Scientist: The target is a plasmid stabilization protein from Bacteroidota, possibly just one domain, and the binder is a nanobody, numbered sequentially along its chain.

Target: MALEIVWTKRAIAGFDNTIKYLEKNFTDKEVKRFVKQSTEFFELLKLYPEMLEKTEKQENVYRGPINKYTILTYRLVKKTNQIQLINIRSARRKPLKG

Starting design: QVQLQESGGGSVQAGGSLKLSCAASGRTISDFSVGWFRQAPGQDREFVATIFSSGTIYYADSVKGRFTISRDNAKNTGYLQMNSLKPEDTAVYYCAALVDESGSGTNYRLYWGQGTQVTVSS

How does it sit?

Colleague: All structures and binding outcomes here come from computation, with nothing measured experimentally. The nanobody's CDR2 loop covers the target's helical Gln37, Glu40, Phe41 and Leu44, reaching Met51, Leu52 and a strand at Pro65 and Ile66. CDR3 lies along target Thr39, Glu40, Glu43 and Leu47, while the framework meets Tyr48, Met51 and Glu53.

Scientist: What does the swap S54D do? This CDR2 serine rests against target Gln37.

Colleague: It is predicted to be very damaging, leaving no reliable binding pose. The starting contacts don't explain why.

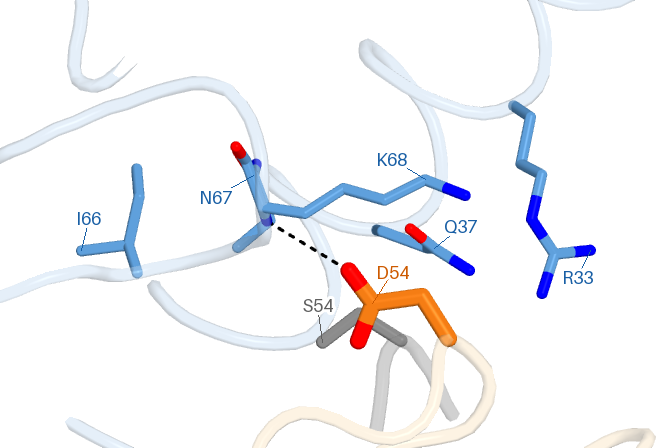
S54D near target Arg33 and Gln37, with old side chains gray, new ones orange and target residues blue. Throughout, dashed lines are the polar contacts of just the one model drawn; the text goes by what most predictions agree on, which may be fewer bonds.

Scientist: And S54D+G105L+Y108F? In CDR3, Gly105 grazes target Thr39, while Tyr108 lies on Thr39, Glu40 and Glu43, hydrogen bonding to Thr39 and the helix backbone.

Colleague: The modelled interaction gets stronger, making this the best design so far. Leu105 covers target Val35, Lys36 and Thr39, Phe108 keeps the packing without the hydrogen bonds, and Asp54 reaches Arg33. Added nonpolar contact may help, though the credit is shared.

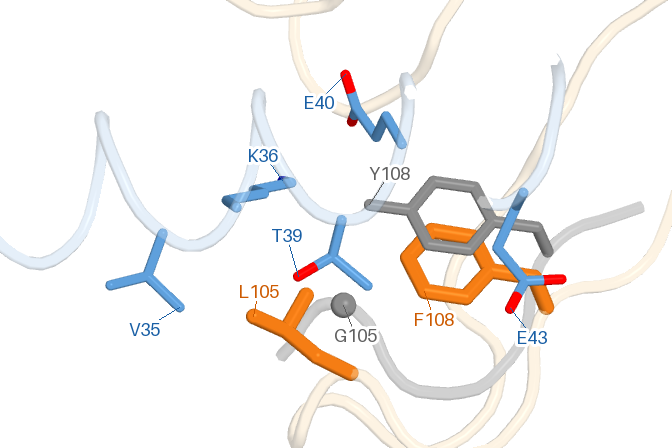
G105L and Y108F beside target Val35, Lys36, Thr39, Glu40 and Glu43.

Scientist: From there, what about F32L+T50A+L110F? Phe32 in CDR1 brushes target Glu40, Thr50 in CDR2 meets Leu44, and Leu110 in CDR3 meets Leu47.

Colleague: They are predicted to be tolerated, without a clear gain, and aren't kept. Phe110 spreads over target Glu43, Leu44 and Leu47, but Leu32 and Ala50 largely lose contact, so the effects may cancel.

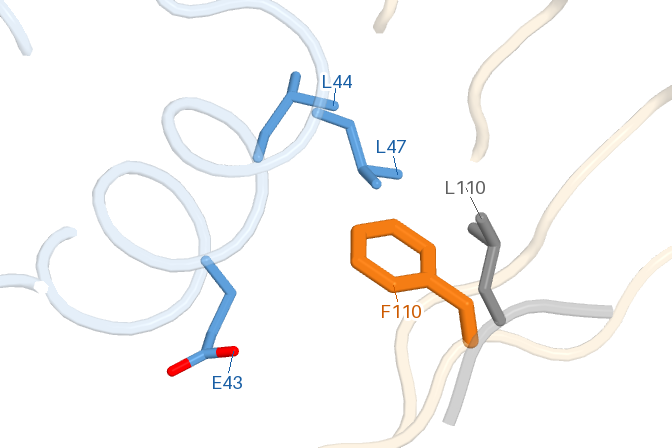
L110F with target Glu43, Leu44 and Leu47.

Scientist: How about S53D+L105F+F108I? Ser53 in CDR2 hydrogen bonds to target Glu40, and Leu105 and Phe108 flank Thr39.

Colleague: The modelled interaction gets much weaker, with no dependable pose. Aspartate could repel target Glu40, though either CDR3 swap may also fit badly.

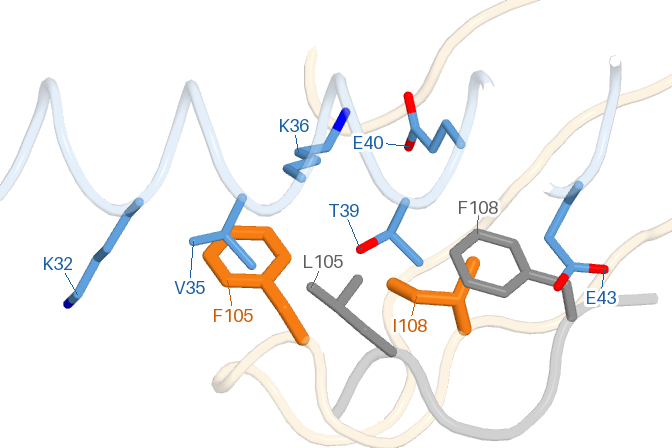
L105F and F108I near target Val35, Lys36, Thr39 and Glu43.

Scientist: Take F52K+Y58G+F108E. In CDR2, Phe52 contacts target Gln37, Glu40, Phe41 and Leu44, while Tyr58 covers Phe41, Met51 and Leu52 and hydrogen bonds to the strand backbone. Phe108 lies against Glu40 and Glu43.

Colleague: This variant is predicted to bind far more weakly, and its placement is uncertain. Stripping aromatic rings from nonpolar surface and bringing glutamate near acids are both plausible costs.

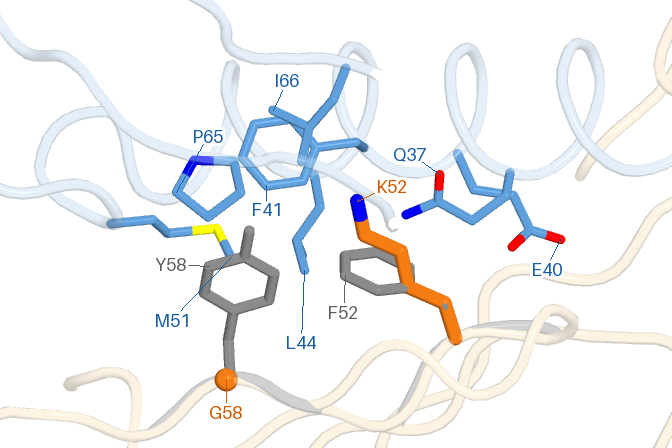
F52K and Y58G overlaid on the earlier pose, near target Phe41, Leu44 and Met51.

Scientist: What of D54L, where the aspartate touches target Arg33 and Gln37?

Colleague: It is predicted to be harmful. Leucine touches the same residues, but binder Phe52 loses Gln37. An acid may better suit the positively charged arginine, although no salt bridge appears.

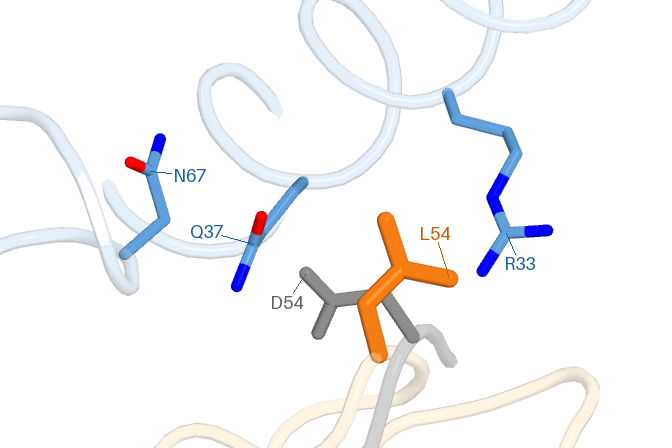
D54L beside target Arg33 and Gln37.

Scientist: Consider D31W+F52W+L98Y. Asp31 in CDR1 has a backbone hydrogen bond with target Lys36, Phe52 sits on Phe41 and Leu44, and Leu98 in CDR3 meets Glu40 and Glu43.

Colleague: Together they are predicted to be highly damaging, and no convincing complex forms. All are enlargements, so crowding is possible.

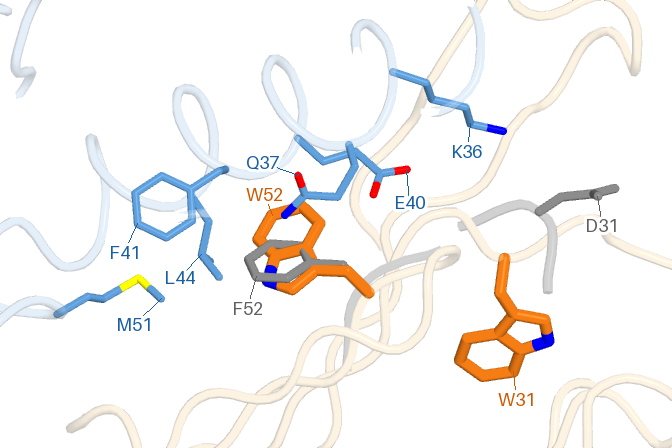
D31W and F52W overlaid on the earlier pose, near target Lys36, Glu40 and Phe41.

Scientist: And L98F+L105I+F108S? These CDR3 residues line the target helix from Val35 to Glu43.

Colleague: Predicted binding is much weaker, without a settled pose. Serine gives up the ring's broad surface, and the other swaps change shape, but their effects can't be separated.

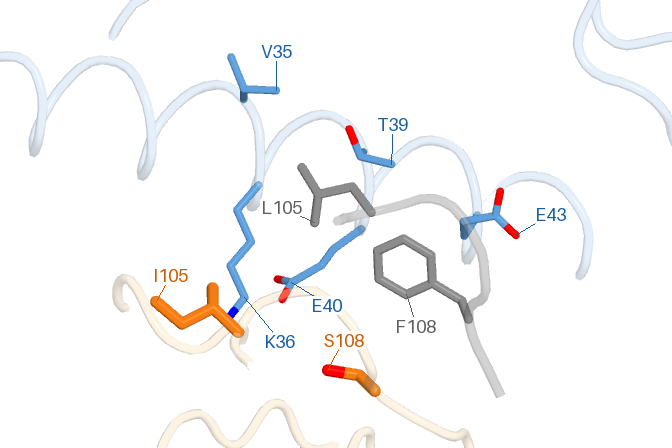
L105I and F108S overlaid on the earlier pose, along target Val35, Thr39 and Glu43.

Scientist: What happens with D54G+Y58F? Asp54 meets target Arg33 and Gln37, and Tyr58 bonds to the backbone of Pro65 and Ile66.

Colleague: The modelled interaction gets weaker. Gly54 makes no lasting contact, while Phe58 touches target Phe41, Leu52 and Ile66 but loses Met51 and the hydrogen bonds. Either swap could be responsible.

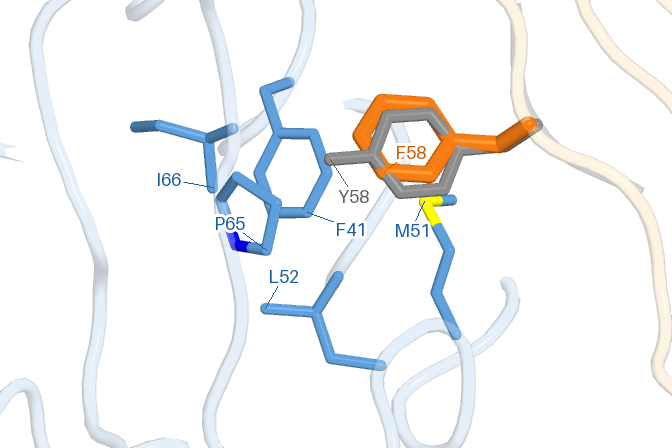
Y58F among target Phe41, Met51, Leu52, Pro65 and Ile66.

Scientist: Suppose it's F52L+Y58H, changing both rings that touch target Phe41?

Colleague: That variant is predicted to bind more weakly. Leu52 retains only target Phe41, and His58 keeps Phe41, Leu52 and a bond to Pro65 but loses Met51. Thinner coverage of the nonpolar patch is a likely cause.

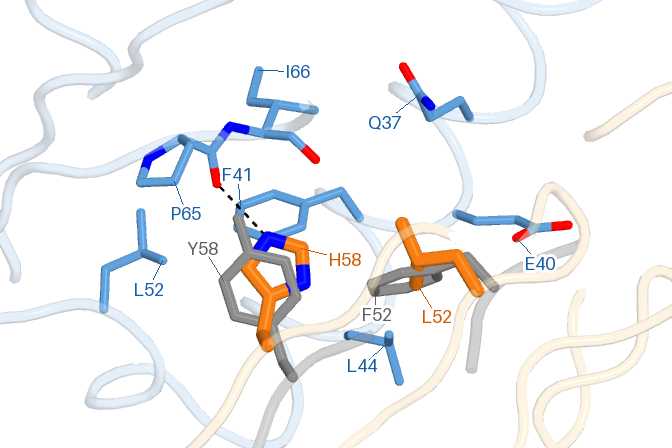
F52L and Y58H around target Phe41, Leu44, Leu52 and Pro65.

Scientist: How does D31E+S33K+L98K fare? Asp31 bonds through the backbone with target Lys36, Ser33 in CDR1 hydrogen bonds to Glu40, and Leu98 contacts Glu40 and Glu43.

Colleague: It is predicted to be very harmful, with no trustworthy pose. Lysines complement acids in principle, but may be too long here or costly to bury.

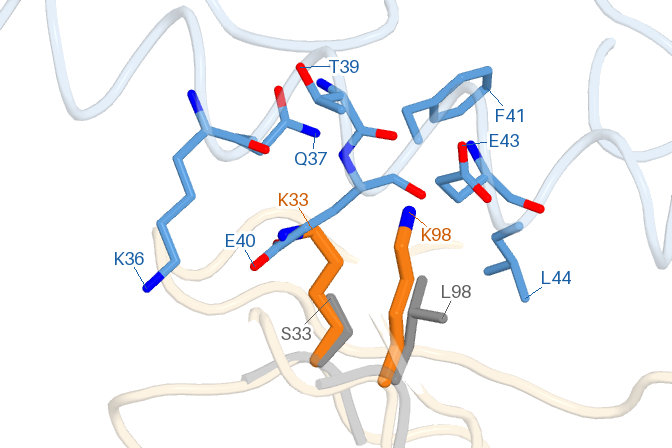
S33K and L98K overlaid on the earlier pose, near target Glu40 and Glu43.

Scientist: And Y58E+L105E? Tyr58 covers target Phe41, Met51 and Leu52, and Leu105 covers Val35, Lys36 and Thr39.

Colleague: The modelled interaction weakens sharply, and the pose becomes unreliable. Burying charges against largely nonpolar surfaces probably outweighs any attraction to target Lys36.

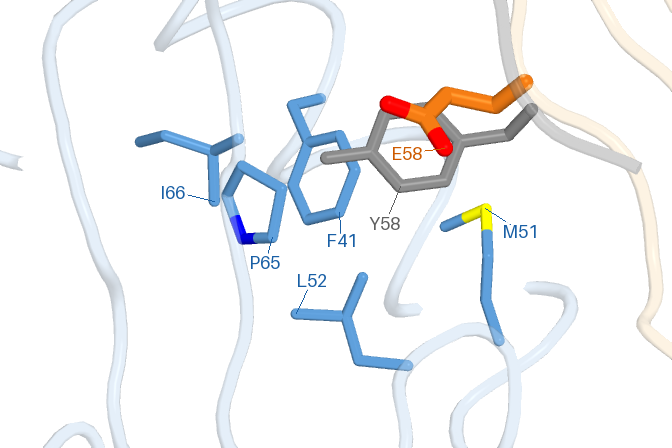
Y58E facing target Phe41, Met51 and Leu52.

Scientist: What about D54S, restoring the original residue where aspartate meets target Arg33 and Gln37?

Colleague: It is predicted to bind more weakly. Serine keeps target Gln37 and bonds to the Ile66 backbone, but loses Arg33. So aspartate is favored alongside Leu105 and Phe108, despite its predicted harm in the starting design: a swap's value depends on context.

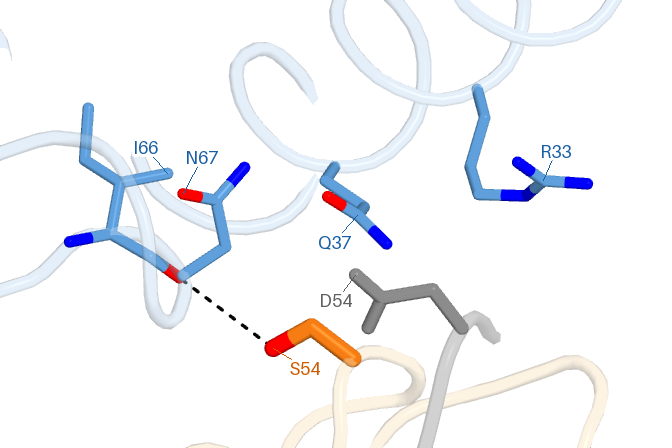
D54S with target Arg33, Gln37 and Ile66.

Scientist: What does F52W do alone? The phenylalanine nestles among target Gln37, Glu40, Phe41 and Leu44.

Colleague: It is predicted to be severely damaging, leaving no credible pose. Tryptophan's larger ring system probably doesn't fit, which could also explain the earlier variant containing it.

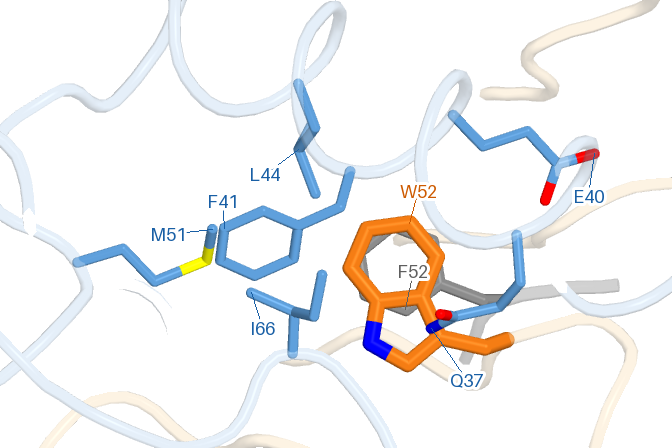
F52W among target Gln37, Glu40, Phe41 and Leu44.

Scientist: And Y58N? The tyrosine combines packing on target Phe41, Met51 and Leu52 with hydrogen bonds to the strand.

Colleague: The modelled interaction gets far weaker, with no well-defined placement. Asparagine can hydrogen bond, but is presumably too small and polar for this patch.

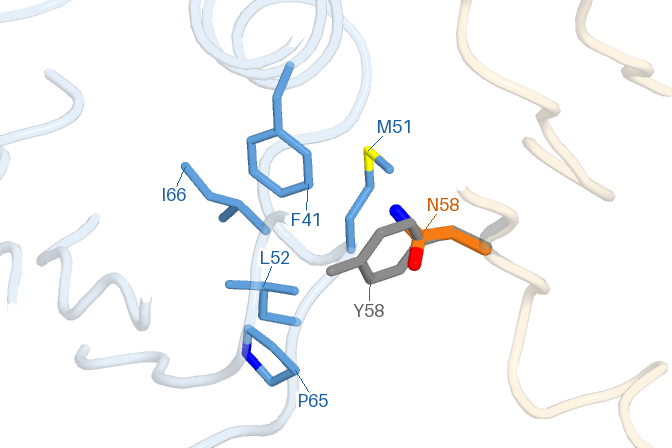
Y58N overlaid on the earlier pose, near target Phe41, Met51 and Leu52.

Scientist: What about T56F? This CDR2 threonine only skims target Gln37, Ile66 and Asn67.

Colleague: It is predicted to be advantageous and joins the best design so far. The ring settles onto target Ile66 and Asn67, apparently covering surface that threonine leaves underused.

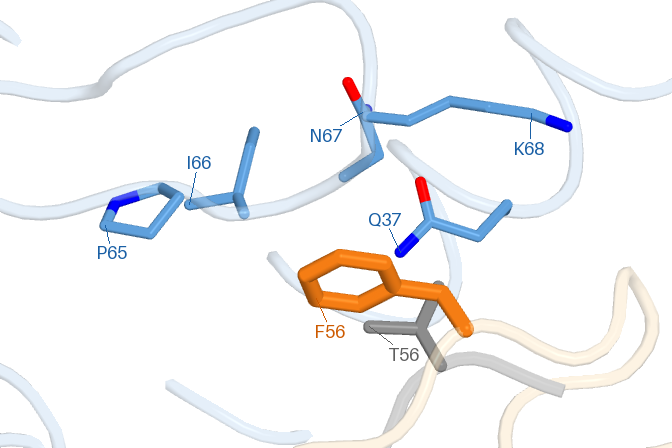
T56F beside target Pro65, Ile66 and Asn67.

Scientist: On that background, how does F32N+F52W do? Phe32 brushes target Glu40, and Phe52 spans Gln37 to Leu44.

Colleague: It is predicted to bind much more weakly. Asn32 still only brushes Glu40, Trp52 loses target Gln37 and Leu44, and binder Ser53 loses its hydrogen bonds to Glu40. That is consistent with tryptophan disturbing the loop's fit.

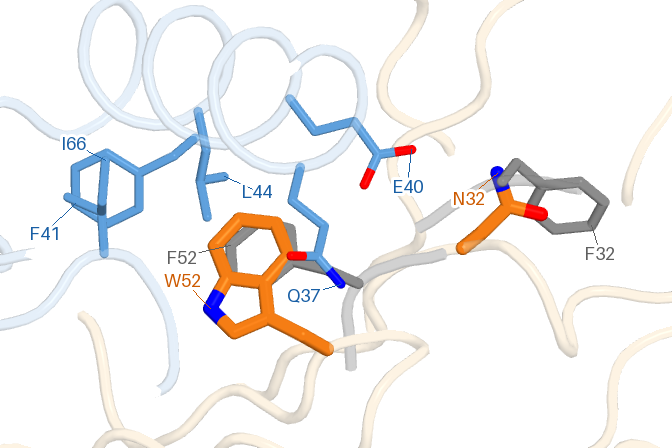
F32N and F52W near target Glu40, Phe41 and Leu44.

Scientist: And S33A+Y58L? Ser33 hydrogen bonds to target Glu40, while Tyr58 now rests on Met51 and Leu52, bonding to the Met51 backbone.

Colleague: The modelled interaction gets stronger, so both enter the best design so far. Ala33 touches target Glu40, and Leu58 covers Phe41, Met51 and Leu52. Binder Phe56 gains target Pro65, and binder Lys64 forms a salt bridge with Glu53. Nonpolar fit may matter more here than hydrogen bonding, though neither swap is isolated.

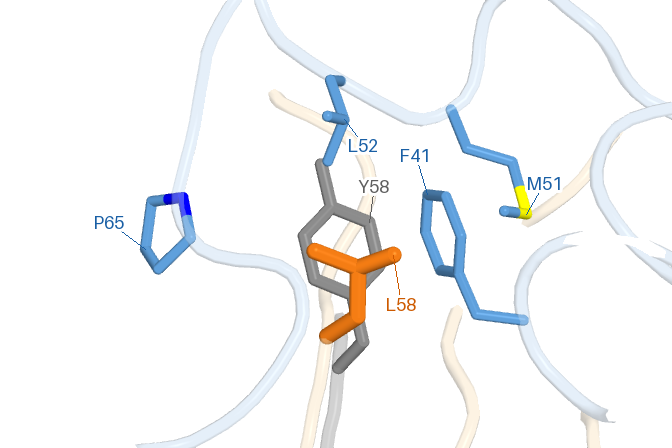
Y58L against target Phe41, Met51 and Leu52.

Scientist: What about F52Y+D54L+L58F? Phe52 spans target Gln37 to Leu44, Asp54 meets Arg33 and Gln37, and Leu58 covers Phe41, Met51 and Leu52.

Colleague: The combination is predicted to be very harmful. Phe58 adds target Pro65 and Ile66, but Tyr52 loses Gln37 and Glu40, and Leu54 loses Arg33. Those losses may dominate, in keeping with earlier swaps at both positions.

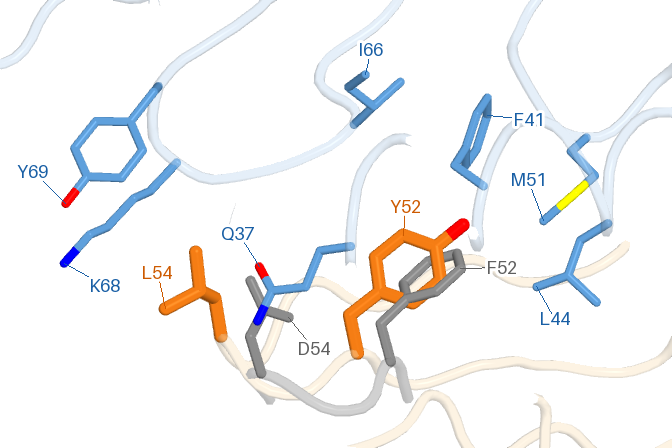
F52Y and D54L near target Gln37, Phe41 and Leu44.

Scientist: Which design comes out best overall?

Colleague: The one carrying S33A+S54D+T56F+Y58L+G105L+Y108F. It has a confidently modelled interface and is predicted to bind far more tightly than the start.

Final design: QVQLQESGGGSVQAGGSLKLSCAASGRTISDFAVGWFRQAPGQDREFVATIFSDGFILYADSVKGRFTISRDNAKNTGYLQMNSLKPEDTAVYYCAALVDESGSLTNFRLYWGQGTQVTVSS

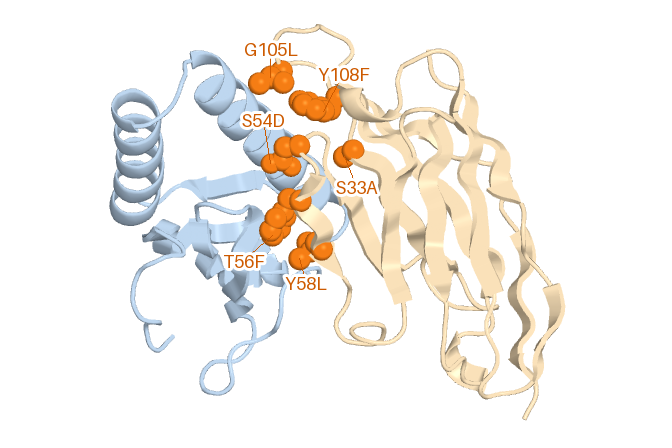
The final complex, with the target pale blue, the binder pale orange and side chains changed from the start as orange spheres.

Scientist: So what does this target want from a binder?

Colleague: The predictions favor close-fitting nonpolar side chains over the target's Phe41, Leu44, Met51 and Leu52, supplied by binder Phe52 and Leu58, with Phe56 covering the neighboring strand. Along the helix they favor binder Leu98, Leu105 and Phe108, plus small Ala33 and hydrogen-bonding Ser53 at target Glu40, although the evidence there comes from combined swaps. Binder Asp54 near target Arg33 is favored once Leu105 and Phe108 are present.

They argue against tryptophan at binder position 52 and small polar residues at 58. Less directly, they disfavor new charges at binder positions 33, 52, 53, 58, 98, 105 and 108, even where an opposite charge lies nearby.